Side-chain changes in a minibinder against an SRPBCC domain protein

Target, an SRPBCC domain-containing protein from Cytophagales: MDNQNFKAEKISKTETILLMGSIQNVFPLFGAFEERKWAEGWNPTLIYPTTEILEEGTTFKTKAHRHDETEFLWRITKYQPETHLIQYLVSTPNRYWTITVICKPLTADKTTAQITYTFIGLNDTGNTINKQALEKMYEQNLKDWEESINFYLHHGEMKTH

Starting binder, 87 residues: SLEAFKKLYEDFQKELPEKKKELADAIKAYGEAASSGSSSEAEVLKKKNDAEYYVRALLQAIDRYARKFKRLAKGEDPNERFFPYYQ

The predicted pose of the binder on its target:
């Protein structure tokens, strides 16, 4: 691929899911280490800091199950628990994206999570992967999050698939 | 098969009105318990939350089988999951 003709493409999408729990119970579940409670196959490897602390700059890796992208590098870029906001930056050699989660109470026992993905391609492969990922974001990704989190909130255990 | 997914989808849709009625009854019972300050308020709230969960789980199953139809029609694996956290 000729990088002199490459044009980075920025694409973004926001979707909202409904979670059947109080905001105090829901927001922590979007923390990198708490996601092990509901996200089957989630196994972050902490890089910094040396203990499981959620803060701006917390950095970890996950395995990615693609032959052309085998590892994701994660960094928390915003952490505002008082306003129920967390943002991750995820990077590969082909692309990077941010995932921004903002939780708001709907009722005392229901919470909405507004989730924004913003993708930037670093080469033509990255632009292509980003388009596919964004197309599947709500119907295949966030609906599965919604279902898995609500299962955990109700049963106190992880839904397995 | 497409026909098996369609039947599950239709069966879940047939079940939905009954589950919605059960939720409506549970909401009413909770409102009455909360208004009266009844000692059973916590138990009735749990029943309301359970009924609400089951309606939502049924709606999610209906949606899940609709999505499986779409993937299968595109020649994709209808059971493929895509979580960006581990994709």
């Amino acid at each position: 691929m000729d990088n002199q003709n490459f044009k980075a493409e920025k694409i973004s999408k926001t979707e909202t899911i409904l979670l059947m729990g109080s905001i105090q119970n829901v927001f922590p579940l979007f923390g990198a280490f708490e996601e092990r409670k509901w996200a089957e196959g989630w196994n972050p490897t902490l890089i910094y800091p040396t203990t499981e602390i959620l803060e701006e700059g917390t950095t970890f890796k996950t395995k990615a199950h693609r032959h052309d992208e085998t590892e994701f590098l994660w960094r928390i870029t915003k952490y505002q628990p008082e306003t129920h906001l967390i943002q991750y930056l995820v990077s590969t050699p082909n692309r990077y994206w941010t995932i921004t989660v903002i939780c708001k109470p709907l009722t005392a026992d229901k919470t909405t999570a507004q989730i924004t993905y913003t993708f930037i391609g670093l080469n033509d492969t990255g632009n292509t992967i980003n388009k596919q990922a964004l197309e599947k974001m709500y119907e295949q990704n966030l609906k599965d999050w919604e279902e898995s989190i609500n299962f955990y909130l109700h049963h106190g255990e992880m839904k397995t698939h | 098969s497409l026909e098996a997914f369609k039947k599950l989808y239709e069966d879940f849709q047939k079940e939905l009105p009954e589950k919605k009625k059960e939720l409506a009854d549970a909401i009413k019972a909770y409102g009455e318990a909360a208004s009266s300050g009844s000692s059973s308020e916590a138990e009735v709230l749990k029943k309301k939350n359970d009924a609400e969960y089951y309606v939502r789980a049924l709606l999610q199953a209906i949606d899940r089988y609709a999505r499986k139809f779409k993937r299968l029609a595109k020649g994709e694996d209808p059971n493929e999951r895509f979580f960006p956290y581990y994709q």

The binder's second helix lay across target residues L18, M20 and K110 and a helical stretch bearing D144, E146, E147, N150, H154 and H155. Its C-terminal loop reached target K136, N141, W42 and W145. All structures and binding outcomes here were computed predictions, not measurements. Each mutant was made from the running best, initially the starting binder, and compared with it.

With D50H, predicted binding weakened. Binder D50, in the second helix, had packed against target H154, and the histidine mutant could not be placed on the target with confidence. A bulky, mostly neutral ring may have suited this neighbor less than a small carboxylate.

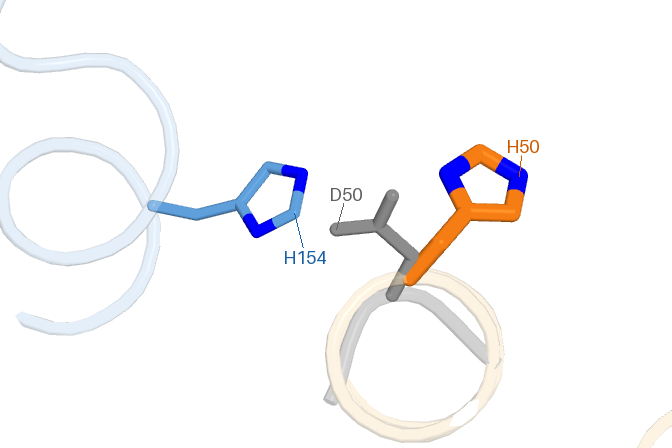
D50H near target H154, laid onto the earlier design's pose, with the old side chain gray, the new one orange and target residues blue. Only one of the repeated predictions is pictured each time, with dashes for its possible hydrogen bonds; the discussion ignores those that don't recur across predictions.

Under F82Y, modelled affinity moved upward. In the binder's loop, F82 had rested on target K136 and N141, whereas tyrosine rested on A133 and K136. Binder N49 also gained a hydrogen bond to target D109. Tyrosine kept the ring and added a hydroxyl, which plausibly suited these partly polar surroundings. This mutant became the running best.

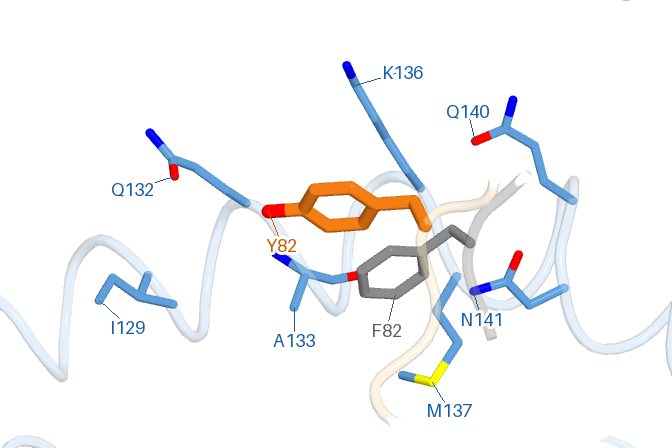
F82Y among target residues including A133, K136, Q140 and N141.

Given R81K, the expected binding was diminished. The loop arginine had packed on target H161, while lysine made a hydrogen bond to its backbone. A salt bridge from binder D63 to target K143 also disappeared. Since both side chains were positive, arginine's broad, flat end may have mattered beyond its charge.

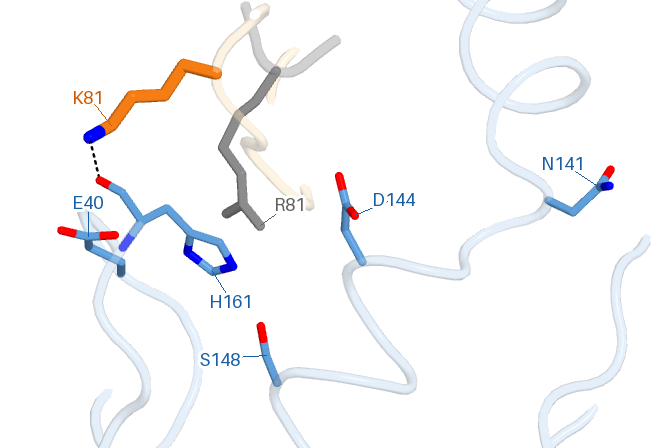
R81K near target E40, D144 and H161.

Predicted affinity for Y53I fell sharply. From the second helix, Y53 had covered target N150, F151 and H154 and hydrogen-bonded to H155. The mutant had no reliable bound arrangement, probably because isoleucine offered neither the ring's reach nor its hydroxyl.

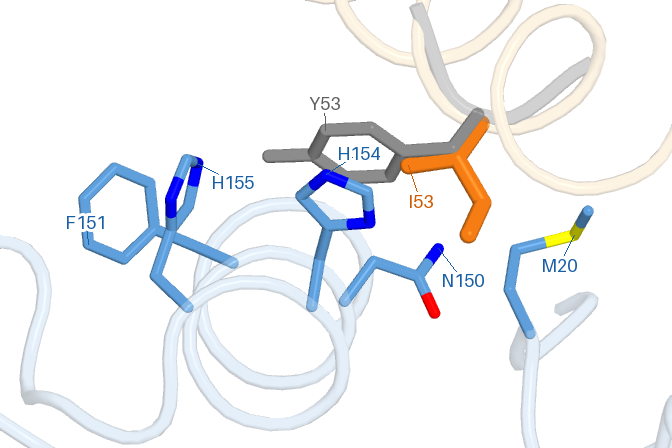
Y53I near target N150, F151, H154 and H155, laid onto the earlier design's pose.

K48L was predicted to bind far more loosely than the running best. Binder K48, in the second helix, had sat near target K110, so leucine might have relieved a repulsion. Instead, the placement of the binder became uncertain, a result the contacts did not explain.

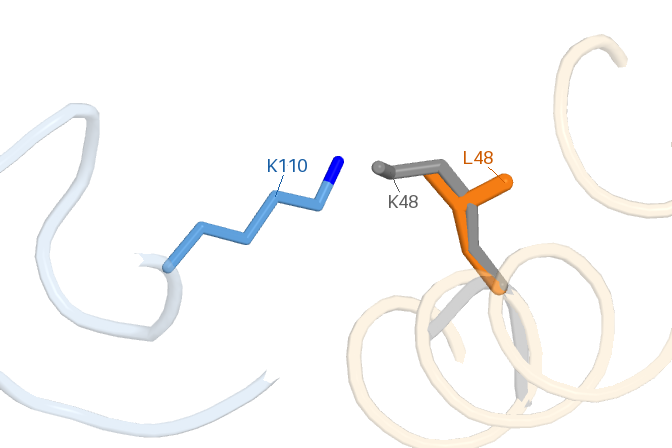
K48L near target K110, laid onto the earlier design's pose.

R64L had a strongly unfavorable effect on computed binding. This helix arginine had formed a salt bridge with target E147, despite lying near the positive K159. Leucine made no consistent target contact, and binder N49 lost its hydrogen bond to D109. The salt bridge was apparently worth more than any repulsion cost.

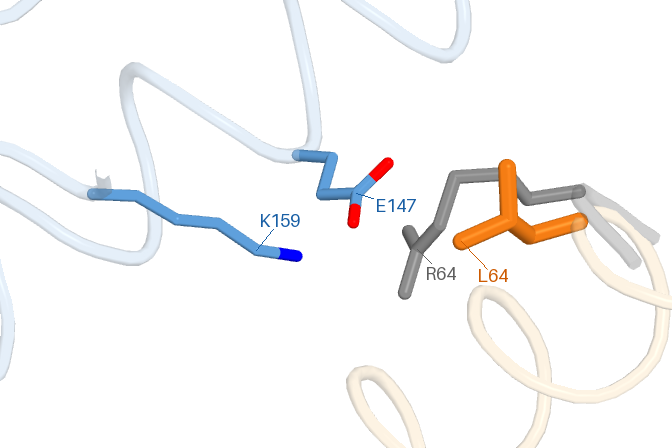
R64L with target E147 and K159.

With R56L, predicted binding improved. In the second helix, R56 had packed on target L18 and M20 and formed a salt bridge with E146. Leucine kept only the M20 contact. Elsewhere, binder D63 lost its bridge to target K143, and binder R67 no longer lay close to that like charge. A compact nonpolar side chain may have suited methionine well enough to outweigh the lost charge pairs. The running best became F82Y+R56L.

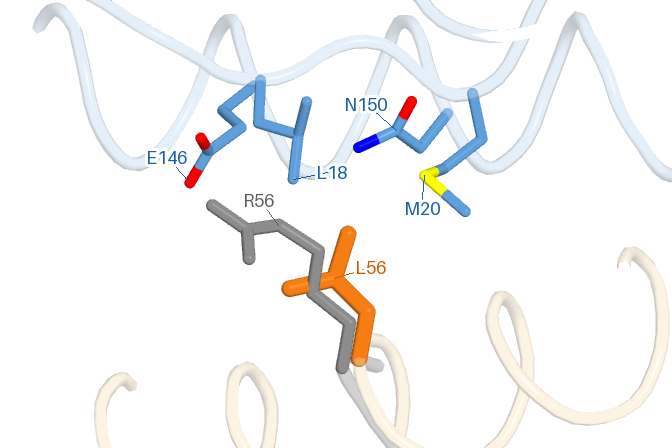
R56L with target L18, M20, E146 and N150.

Under R64L, now on this background, modelled affinity dropped steeply. Leucine again gave up the salt bridge to target E147 without finding a stable partner. The binder shifted, and its Y54 lost both packing and a hydrogen bond to target H154. The repeated result suggested that R64 helped hold the helix in place.

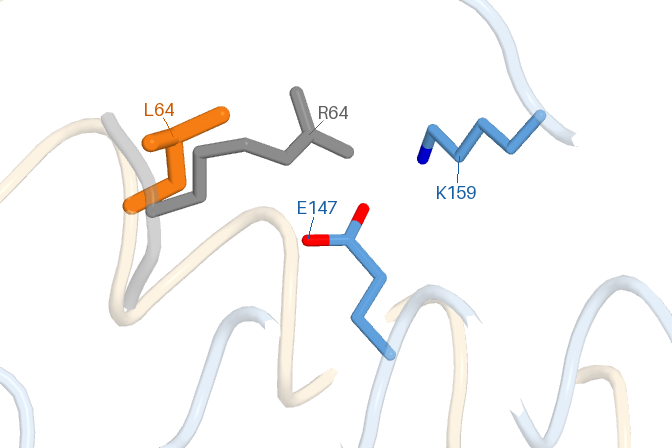
R64L on the F82Y+R56L background, with target E147 and K159.

Given P84N, the expected binding was essentially unaltered. The loop proline had no persistent target contact in this running best. Asparagine touched target F72, and binder Y86 settled against W42. Added flexibility may have offset these contacts, and proline was retained.

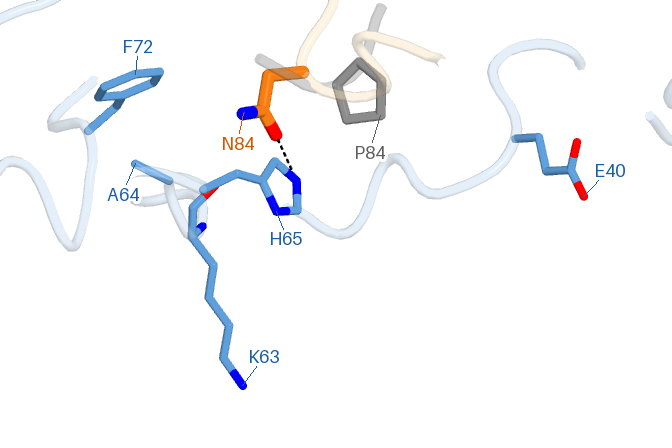
P84N near target E40, H65 and F72.

Predicted affinity for Y86F stayed about the same. Near the binder's C terminus, Y86 had only grazed target F72, while phenylalanine packed on W42. The hydroxyl seemed dispensable, but the new aromatic contact brought no clear benefit, so tyrosine remained.

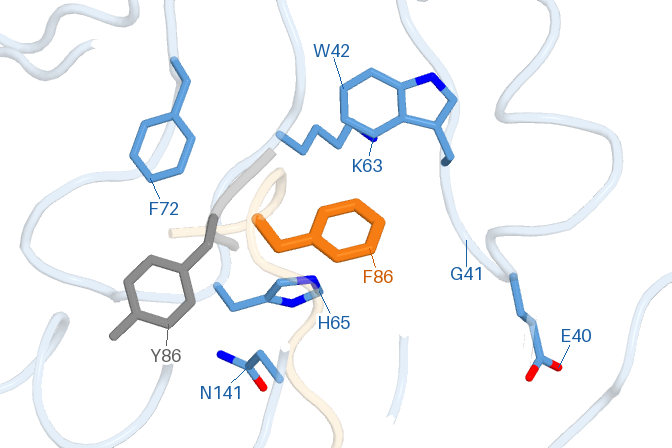
Y86F near target W42, H65 and F72.

A61Q was predicted to bind far more loosely than the running best. At this helix position, alanine and glutamine both only brushed target E147. Binder R64 gained a salt bridge to D144 and moved away from K159, while binder K48 approached K110. These changes did not account for so large a loss.

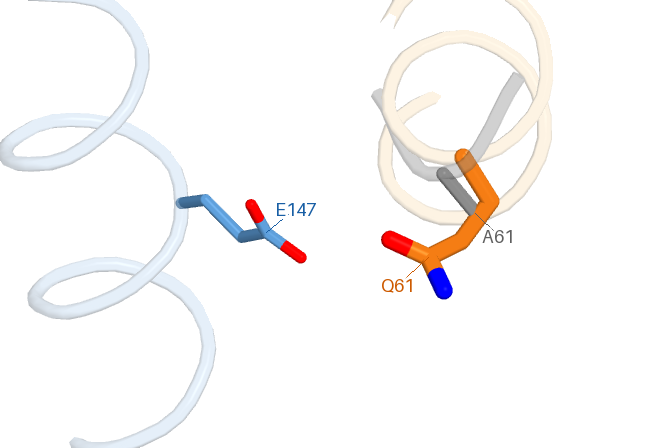
A61Q beside target E147.

Q60L had a favorable effect on computed binding. The helix glutamine had hydrogen-bonded to target E146 and packed on E147. Leucine packed on both, and binder P84 gained contact with W42. Glutamates have nonpolar carbons beneath their charged tips, and covering these may have been worth more than a hydrogen bond that water could replace. Leucine also favors helices. The running best became F82Y+R56L+Q60L.

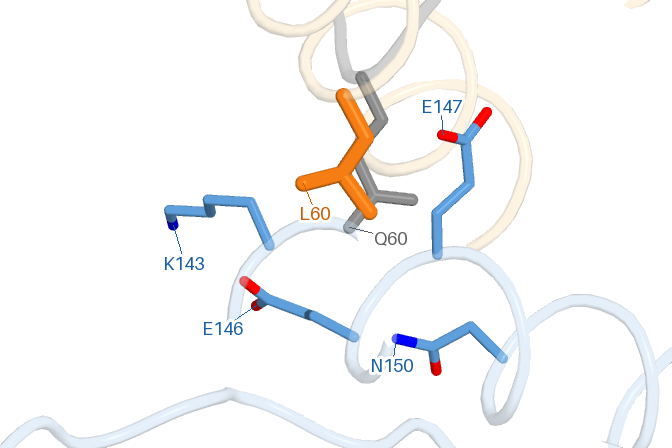
Q60L with target K143, E146, E147 and N150.

With D50Q, predicted binding weakened greatly. Glutamine made only glancing contact with target H154, where aspartate had packed, and binder Y54 lost its packing and hydrogen bond to the same histidine. Together with D50H, this suggested a need for aspartate's small size, its charge or both.

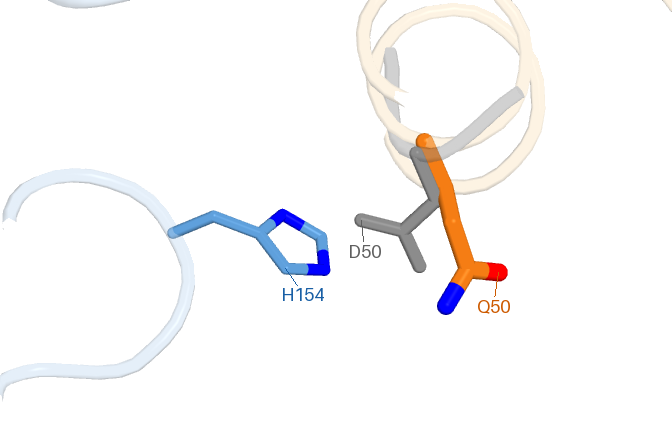
D50Q beside target H154.

Under Y85H, modelled affinity hardly moved. The loop tyrosine had packed on target W145, whereas histidine hydrogen-bonded to E35 and packed on E35, W42 and W74. Binder R71 lost contact with Q140, and P84 with W42. Gains and losses may have cancelled, and the mutation was not kept.

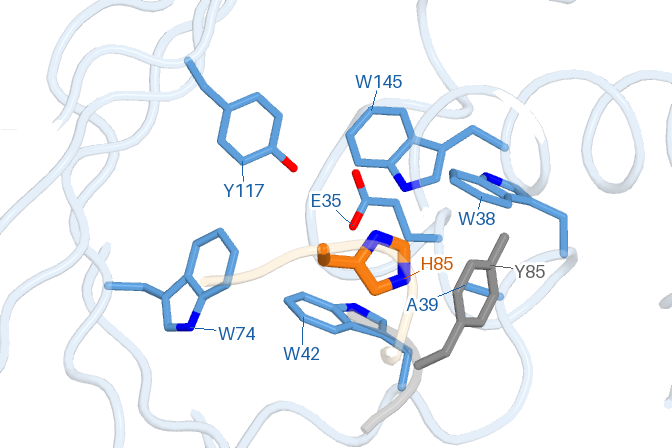
Y85H with target E35, W42, W74 and W145, the old binder laid onto the new pose.

Given E52D, the expected binding was much as before. The shorter acid preserved this helix position's salt bridge with target K110 and also packed against it. Charge appeared to matter more than length, although no neutral residue was tested. Glutamate stayed.

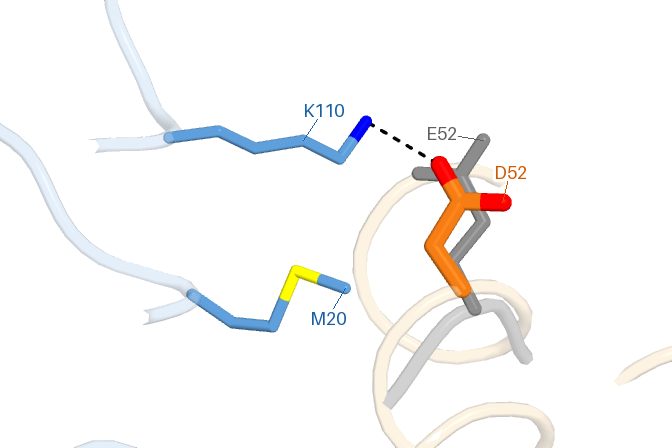
E52D with target M20 and K110.

Predicted affinity for P84F was about unchanged. Proline had by now come to rest on target W42 and W145. Phenylalanine touched A39 instead, and binder F83 reached H65. As with asparagine, the loop seemed able to find alternative contacts, and the running best stood.

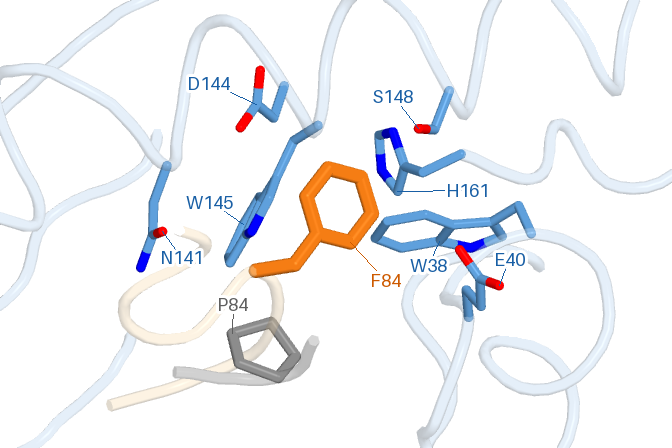
P84F near target W38, E40 and W145, the old binder laid onto the new pose.

Y86M was predicted to bind on a par with the running best. Tyrosine had packed on target H65, while methionine only skimmed W42 and W74, and binder P84 lost contact with W42. Position 86 apparently contributed little that required a ring. The mutation was set aside.

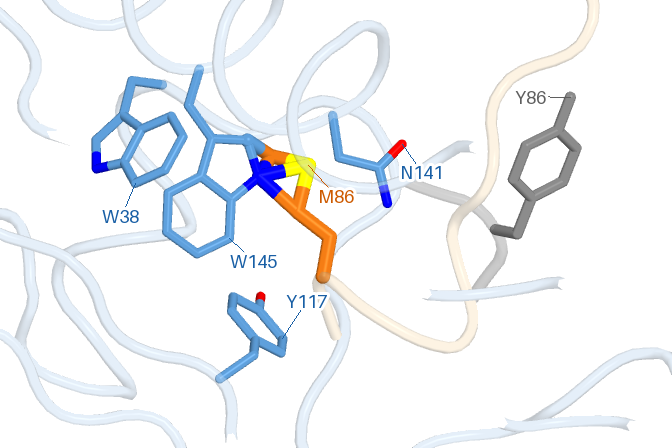
Y86M near target W38, Y117 and W145, the old binder laid onto the new pose.

Y85M had little effect on computed binding and was not adopted. Methionine kept tyrosine's contact with target W145 and also reached W74, I99 and Y117, while binder Y82 lost contact with Q140. A flexible nonpolar chain seemed compatible with this hydrophobic patch, but wider contact brought no predicted advantage.

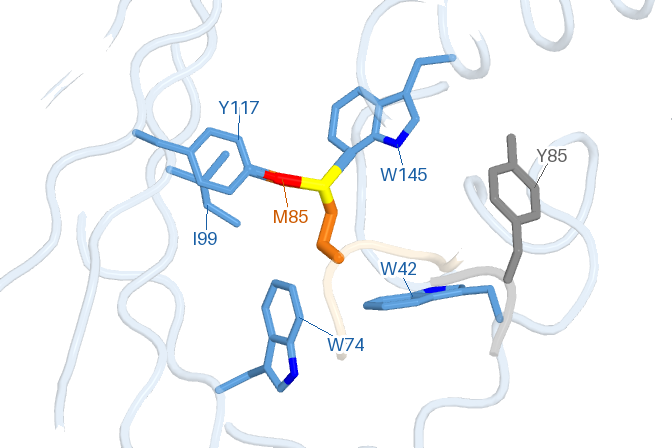
Y85M with target W42, W74, I99, Y117 and W145, the old binder laid onto the new pose.

The best design overall was F82Y+R56L+Q60L, which had a confidently modelled interface and was predicted to bind far better than the start.

Final binder: SLEAFKKLYEDFQKELPEKKKELADAIKAYGEAASSGSSSEAEVLKKKNDAEYYVLALLLAIDRYARKFKRLAKGEDPNERYFPYYQ

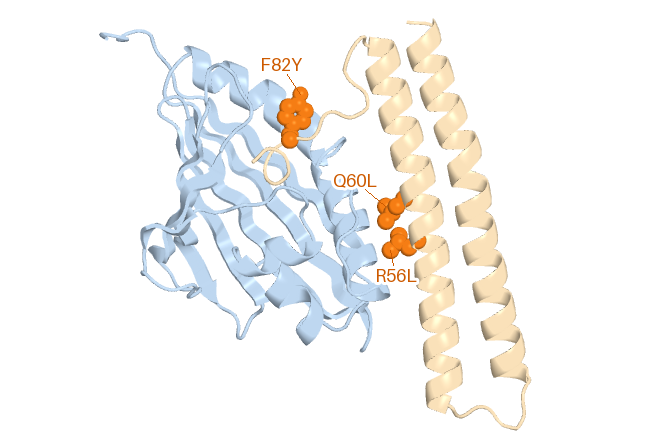
The final complex, with the target pale blue, the binder pale orange and side chains that differ from the start as orange spheres.

Against this target, the predictions favored an interface carried largely by the binder's second helix. It needed tyrosine at 53 against target N150, F151, H154 and H155, aspartate at 50 beside H154, and arginine at 64 paired with E147. Between them, leucine was preferred at 56, against M20, and at 60, against E146 and E147. Either acid served at 52, opposite K110. In the loop, the predictions favored tyrosine at 82 against target K136 and arginine at 81 against H161, while positions 84 to 86 tolerated every substitution tried without clear gain.

The changes to avoid were larger neutral residues at 50, loss of the tyrosine at 53, leucine at 64 and lysine at 81. Leucine at 48 and glutamine at 61 were also strongly disfavored, for unclear reasons. Exchanging a polar side chain for leucine raised predicted affinity where the leucine had target surface to pack on, and lowered it where a salt bridge was lost with nothing in its place.